Substitutions in a nanobody directed at an integron gene cassette protein

Target, an integron gene cassette protein from Actinomycetes: MTHEVLRGVAWPYPDGQFPQHLGIVVHRTVLEGEEPARLVTHWDDGDWTMADGVNDPNGNAALVCVEHMVAMDDTLAPLATMPPGTQAWRWKSSDPWTIEPHEIEAQA

Starting nanobody (VHH): QLQLVESGGGLVQAGGSMRLSCAASGSISNYAMGWHRQAPGKQRELVAAIRSGVTYYDDSVKGRFTISRDNTKNTVYLQMNSLKVEDTAVYYCARSSLLTFNFDYWGQGTQVTVSS

Predicted structure:
Amino acid sequence: MTHEVLRGVAWPYPDGQFPQHLGIVVHRTVLEGEEPARLVTHWDDGDWTMADGVNDPNGNAALVCVEHMVAMDDTLAPLATMPPGTQAWRWKSSDPWTIEPHEIEAQA
Amino acid sequence: QLQLVESGGGLVQAGGSMRLSCAASGSISNYAMGWHRQAPGKQRELVAAIRSGVTYYDDSVKGRFTISRDNTKNTVYLQMNSLKVEDTAVYYCARSSLLTFNFDYWGQGTQVTVSS
Repeated sequence: MTHEVLRGVAWPYPDGQFPQHLGIVVHRTVLEGEEPARLVTHWDDGDWTMADGVNDPNGNAALVCVEHMVAMDDTLAPLATMPPGTQAWRWKSSDPWTIEPHEIEAQA
Repeated sequence: QLQLVESGGGLVQAGGSMRLSCAASGSISNYAMGWHRQAPGKQRELVAAIRSGVTYYDDSVKGRFTISRDNTKNTVYLQMNSLKVEDTAVYYCARSSLLTFNFDYWGQGTQVTVSS
């Protein structure tokens, strides 16, 4: 069964949980289970991205439902309380997430 | 261009201490910074990394090496204590991009030689 992926859902989410079918853009290494997620970004525009942080990110990414990723890695579930403009990151999958403001460096 | 310049290397006896410095020509805030080393005939390996005060250490150096940074000086340090002959290598400072922990910018390296 196919289902529509939601974009632009207002934060904060009910009960601190990711909405069902919320879209997240995931780099293929994480989606395919080759690497754990190490960088999860909740962008100012409300979009979410996920990457492994260690391999060259110049590959394919896919838009998937966030519940698919949580089923693969349950440490992602609490990240639903991250406001827009923040990033969760960790050195290793066994480390707790560090959440901090995410600022794109301005180019002059 | 961002430039990274390592200093502080040299000759030290086993059991001794040494502090390496890495001066950056531009901002290092919000980036991962790392020290890598390359011994003769071996691959370059990550020794320590720091981002936002959270550190990573290779198991071979845990408890002996400390990475730190001074954002007001755009400088990263590696304090190396209880040095072993096996720590002999060229040590490189590196900075990541904002999107990954991939180290895209590298210094030219500083030699550390540990004698028995």

The site combines strand residues of the target, including R38, L39, Q87, W89 and E100, with loop residues such as G53, V54, W91 and K92. In the starting design, the nanobody's second binding loop, CDR2, lies against target W89 and W91 and makes polar contacts with Q87 and E100. CDR1 also touches W91, while CDR3 reaches from these tryptophans across to target G53 and V54.

Numbering runs sequentially along each chain and follows no antibody scheme. Both chains have a valine at position 54. All structures and binding outcomes here are computational estimates, with no measurement behind them. Each round makes one substitution in the current lead, the best design so far, and is judged against it.

1. Binder R51, in CDR2, forms a salt bridge with target E100, hydrogen-bonds to Q87 and rests against W89 and W91. What does R51L do? Result: It is predicted to be strongly deleterious, and the starting design remains the current lead. The variant cannot be placed reliably on the target, so its contacts are unknown. Leucine is hydrophobic enough to lie on a tryptophan, but it has no charge or side-chain hydrogen-bond donor, which probably accounts for much of the loss.

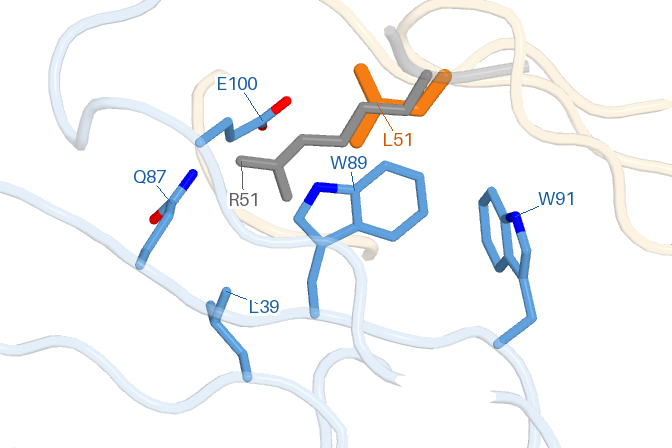
R51L beside target L39, Q87, W89, W91 and E100, with the old side chain gray, the new one orange and target residues blue. Only one of the repeated predictions is pictured each time, with dashes for its possible hydrogen bonds; only those that persist from model to model count as bonds in the text.

2. Binder T55, in CDR2, only grazes target W91. How does T55A fare? Result: The substitution is predicted to be neutral and is not kept. Alanine makes the same glancing contact, suggesting that the threonine hydroxyl contributes little here.

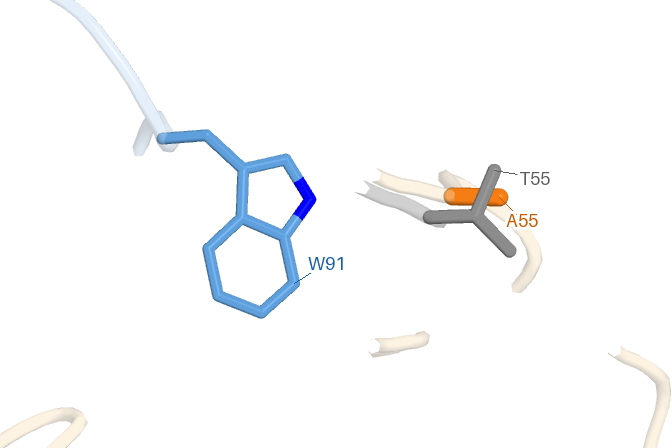
T55A beside target W91.

3. Binder S52, in CDR2, hydrogen-bonds to target E100. What follows from S52D? Result: Aspartate is predicted to destabilize the complex, so serine stays. No dependable binding arrangement emerges. A likely cause is that a hydrogen-bond donor gives way to a negative charge next to the negatively charged E100.

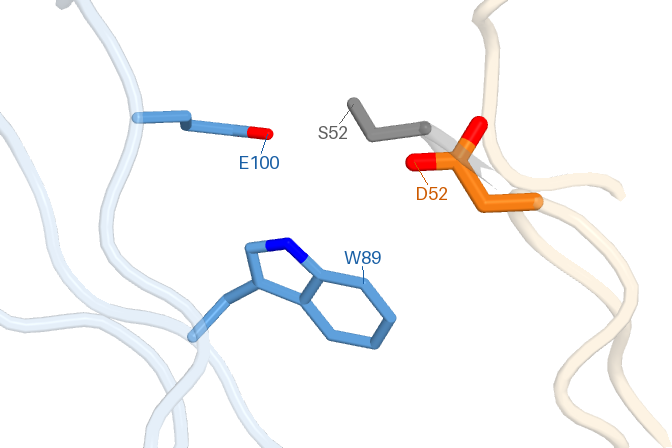
S52D with target W89 and E100.

4. Binder R51 touches target Q87, W89, W91 and E100. What is the effect of R51Q? Result: This is predicted to be deleterious and is set aside. The model leaves the variant's position uncertain. Glutamine can still donate hydrogen bonds, which may be why it costs less than leucine, but it is shorter than arginine and cannot form a salt bridge.

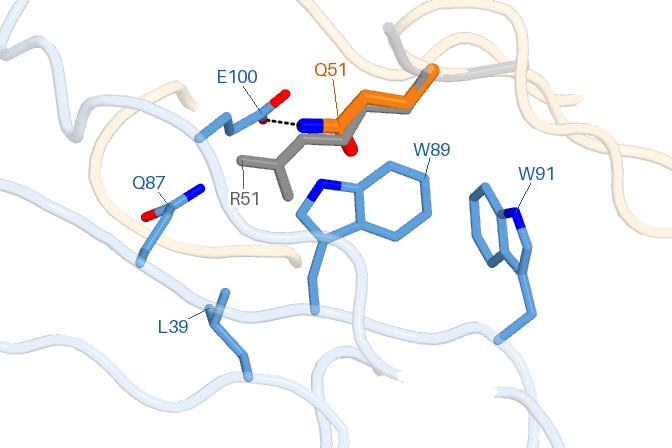
R51Q with target L39, Q87, W89, W91 and E100.

5. Binder V54, in CDR2, sits against target W89 and makes a backbone hydrogen bond to W91. How does the complex respond to V54L? Result: Leucine is predicted to destabilize it, and valine is retained. The new contacts cannot be assigned with confidence. Both side chains are hydrophobic, so the difficulty may be shape: leucine is longer and branches farther from the backbone.

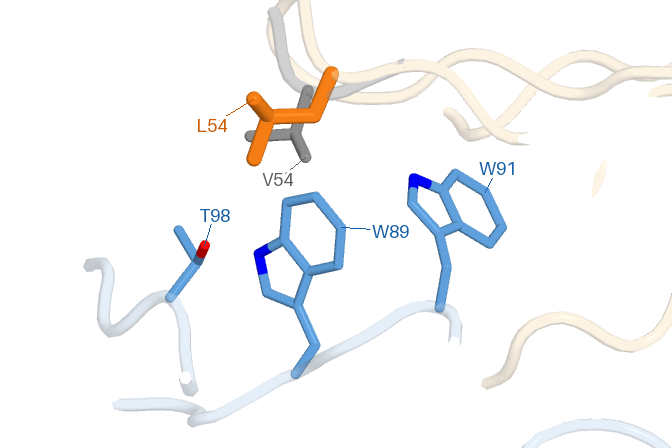
Binder V54L near target W89, W91 and T98.

6. Binder L99, in CDR3, has only marginal contact with target L39. What does L99I do? Result: The predicted effect is neutral, leaving the current lead unchanged. Isoleucine brushes target L39 and P57, and binder Y56 gains contact with target K92. Rearranging a side chain of this size, so loosely engaged with the target, appears to matter little.

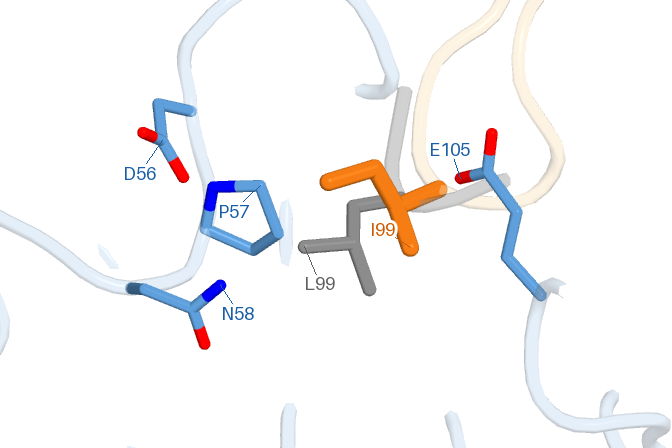
L99I with target D56, P57, N58 and E105.

7. Binder R51 lies along target W89 and W91 while bonding to Q87 and E100. How does R51T fare? Result: It is predicted to destabilize the complex greatly and is dropped. No trustworthy model of the bound variant is obtained. Threonine is polar but short and uncharged, and probably replaces neither arginine's reach nor its pairing with E100.

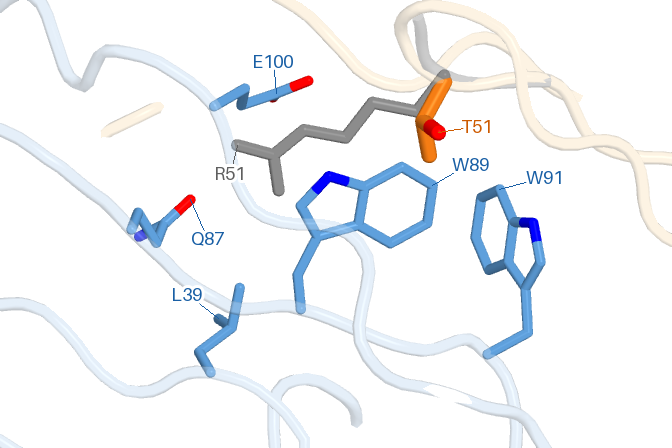
R51T, with the variant laid onto the earlier design's pose, beside target L39, Q87, W89, W91 and E100.

8. Binder V54 contacts target W89 and has a backbone hydrogen bond to W91. What happens with V54Y? Result: A strongly deleterious effect is predicted, so valine stays. How this variant would dock is unresolved. An aromatic ring can stack on tryptophan when there is room, but tyrosine fares worse than leucine, which suggests that space here is limited.

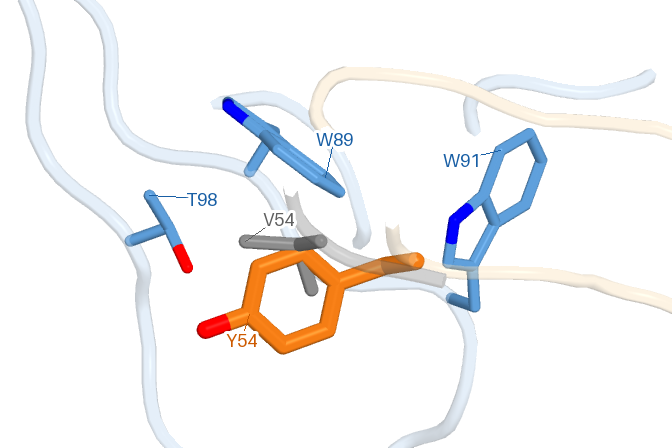
Binder V54Y near target W89, W91 and T98.

9. Binder R51 has aromatic neighbors in target W89 and W91 and polar partners in Q87 and E100. What is the effect of R51F? Result: Phenylalanine is predicted to be strongly deleterious and is not adopted. The modelled arrangement is too uncertain to interpret. Whatever the ring might offer the tryptophans, it seems unable to make up for arginine's charge and hydrogen bonding.

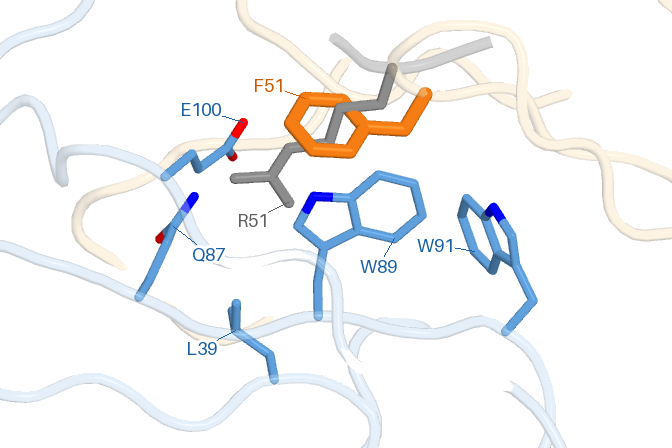
R51F with target L39, Q87, W89, W91 and E100.

10. Binder L99 lightly brushes target L39. What follows from L99G? Result: It is predicted to stabilize the complex greatly, and this variant becomes the current lead. Glycine itself still scarcely meets L39, but other contacts shift. Binder T100 moves from target G53 to W91, binder F101 gives up packing against L39 and G53 and gains target V54, and binder Y56 picks up K92. Since isoleucine makes no difference here, a plausible reading is that removing the bulk, or adding glycine's backbone freedom, lets CDR3 settle more favorably.

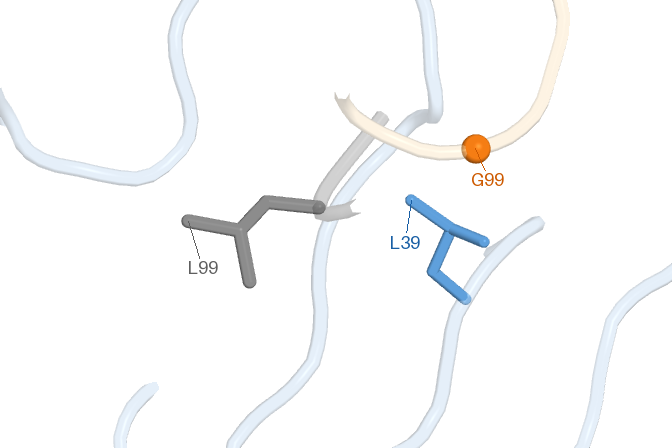
L99G beside target L39, with the old binder laid onto the new pose.

11. Binder Y56, in CDR2, now rests against target W91 and K92. How does Y56W fare? Result: The substitution is predicted to be deleterious, and tyrosine is kept. Tryptophan touches the same residues. Elsewhere, binder V54 gains target W91, and binder L98 gains E103 and a backbone hydrogen bond to E105. However, binder T100 loses W91, F101 loses target V54, and N102 loses a backbone hydrogen bond with target G53. The larger ring may shift how the nanobody sits, at a net cost to CDR3.

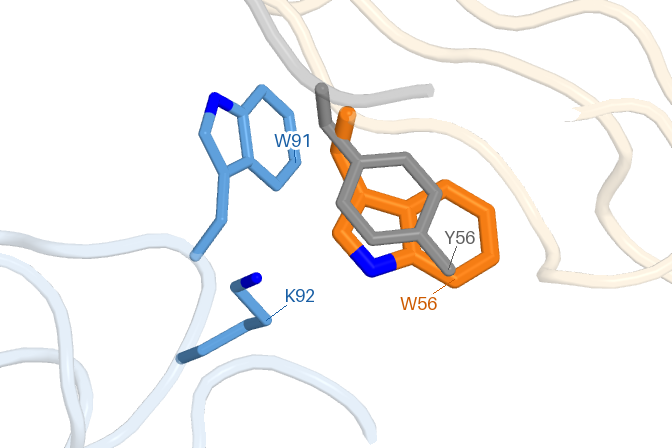
Y56W with target W91 and K92.

12. Binder F101, in CDR3, contacts target R38, V54 and W91, and its backbone hydrogen-bonds to that of G53. What does F101L do? Result: It is predicted to be beneficial and joins L99G in the current lead. Leucine keeps the backbone bond and the contacts with R38 and W91, leaves target V54, and adds packing against L39, G53 and W89. Binder L98 now lies against target E103, I104 and E105, although binder R51 and T100 lose W91. The smaller, nonplanar side chain may fit this patch better and allow the neighboring part of the loop to approach the target.

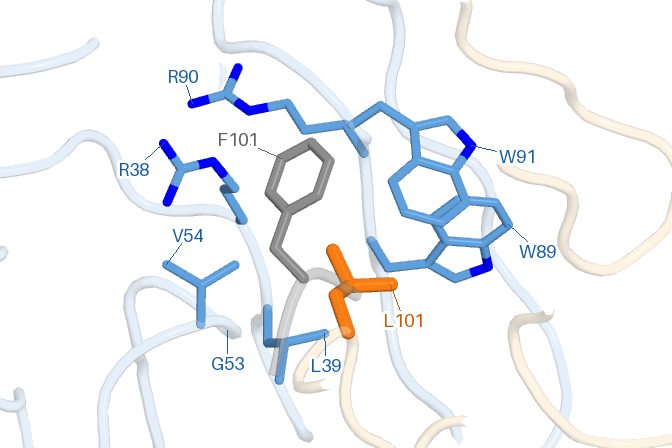
F101L among target R38, L39, G53, V54, W89, R90 and W91.

13. In the current lead, binder R51 touches target W89, hydrogen-bonds to Q87 and forms its salt bridge with E100. What happens with R51M? Result: Methionine is predicted to destabilize the complex severely, so arginine stays. It still lies against W89, but the links to Q87 and E100 are gone, and binder L101 loses target L39. This suggests that a long side chain covering the tryptophan is insufficient without arginine's charged tip.

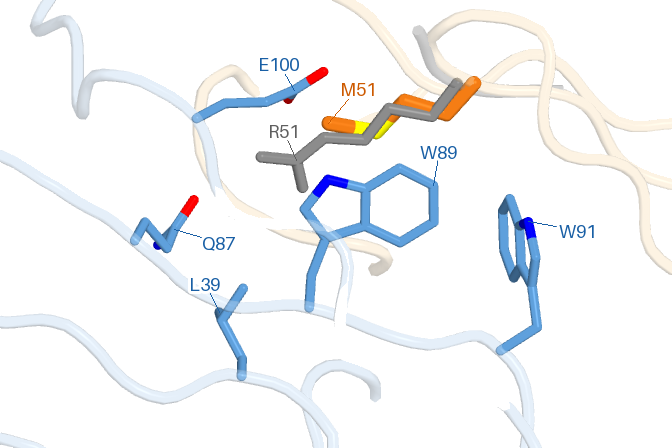
R51M with target L39, Q87, W89, W91 and E100.

14. Binder V54 still sits on target W89, with a backbone hydrogen bond to W91. What is the effect of V54M? Result: It is predicted to be strongly deleterious and is not carried forward. Methionine preserves both interactions, and the only contact lost is between binder L101 and target L39. The contacts do not explain so large a penalty. Taken with leucine and tyrosine, the result may reflect a need for valine's compact, beta-branched shape.

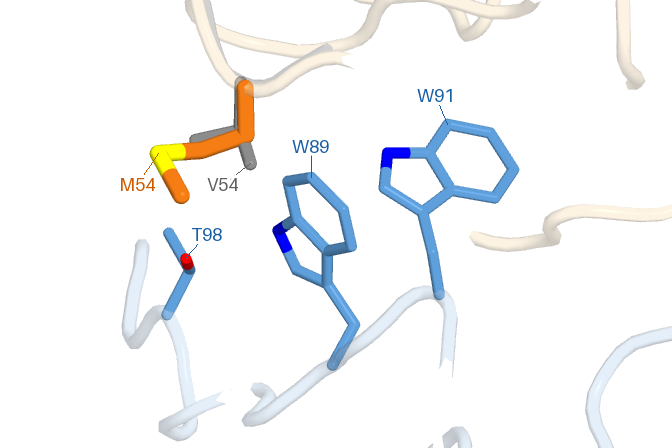
Binder V54M near target W89, W91 and T98.

15. Binder N102, in CDR3, touches target V54 and shares a backbone-to-backbone hydrogen bond with G53. How does the complex respond to N102Y? Result: Tyrosine is predicted to stabilize it and enters the current lead alongside L99G and F101L. It keeps both interactions and extends over target N55, D56 and P57. Contact with target L39 passes from binder L101 to T100. The gain probably comes from a larger side chain covering more of this target loop.

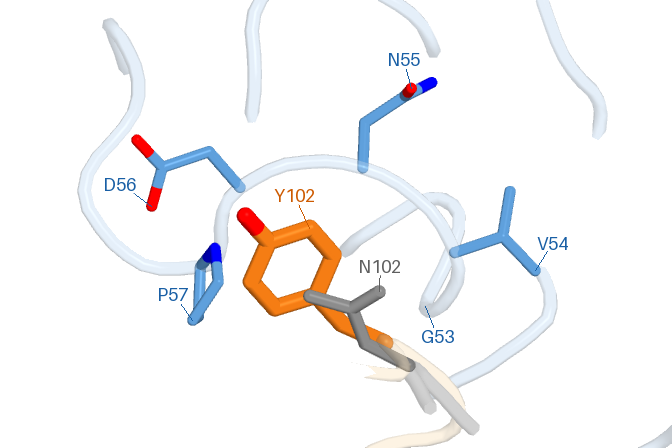
N102Y along target G53, V54, N55, D56 and P57.

16. Binder R51 continues to engage target Q87, W89 and E100. What follows from R51V? Result: The prediction is strongly deleterious, and the current lead stands. The variant has no reliably modelled position on the target. Being short and nonpolar, valine presumably forfeits the interactions with Q87 and E100.

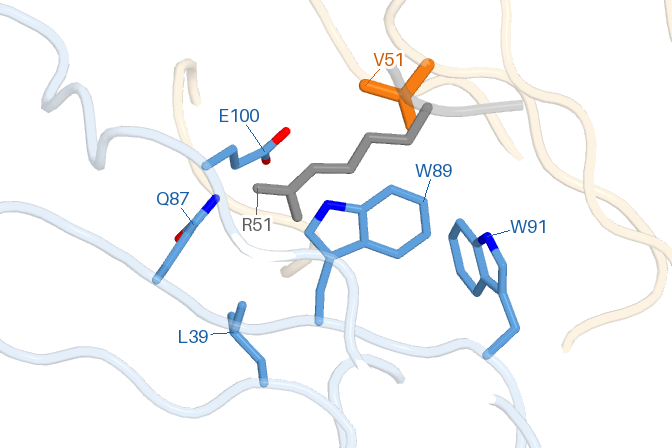
R51V with target L39, Q87, W89, W91 and E100.

17. Binder Y102 covers target V54, N55, D56 and P57, with its backbone bonded to that of G53. How does Y102R fare? Result: It is predicted to be neutral, so tyrosine is retained. Arginine keeps the backbone bond and reaches target V54, N55 and D56, but not P57. Contact with target L39 returns from binder T100 to L101. Reaching N55 and D56 therefore seems to matter more than having an aromatic ring or touching P57.

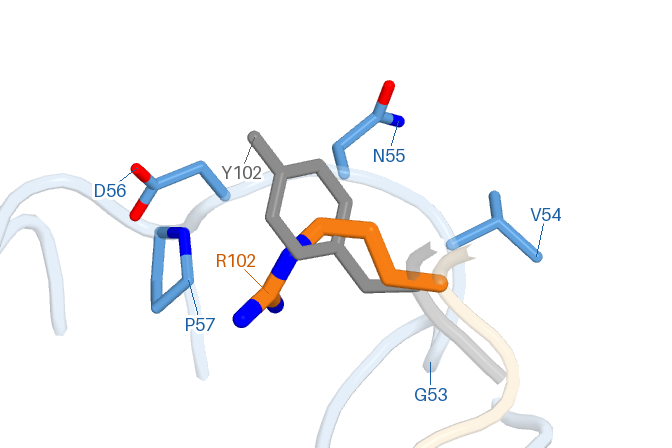
Y102R along target G53, V54, N55, D56 and P57.

The best design overall is the lead from round 15. Its substitutions, L99G, F101L and N102Y, are together predicted to stabilize the complex greatly relative to the start, and its interface is modelled with confidence. In that model, binder G99 also makes a backbone hydrogen bond to target Q87, and binder N30 touches target E103.

Final nanobody: QLQLVESGGGLVQAGGSMRLSCAASGSISNYAMGWHRQAPGKQRELVAAIRSGVTYYDDSVKGRFTISRDNTKNTVYLQMNSLKVEDTAVYYCARSSLGTLYFDYWGQGTQVTVSS

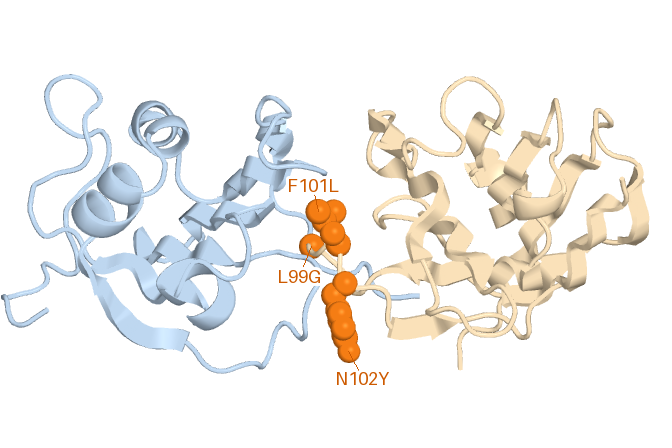
The whole final complex, with the target pale blue, the binder pale orange and the side chains that differ from the start as orange spheres.

Against this target, the predictions favor a CDR2 closely matched to target W89, W91 and their polar neighbors. Binder position 51 calls for arginine, which combines packing against W89 with a hydrogen bond to Q87 and a salt bridge to E100. Every replacement tried, all of them uncharged, is predicted to be deleterious. Serine at 52 supplies a further hydrogen bond to target E100, compact valine suits 54, and tyrosine is preferred to tryptophan at 56. Position 55 tolerates alanine. Binder A32 and A49 also contact W91, but their preferences are untested.

In CDR3, the predictions favor glycine at 99, leucine over phenylalanine at 101, and a far-reaching side chain such as tyrosine or arginine at 102. In the final model, the backbones of binder 101 and 102 bond to target G53, while binder L98 lies along target E103 to E105. The choices to avoid, on these predictions, are removing the arginine at binder position 51, placing an acidic residue at 52 beside target E100, enlarging the side chains at 54 or 56, and leaving a bulky aliphatic residue at 99.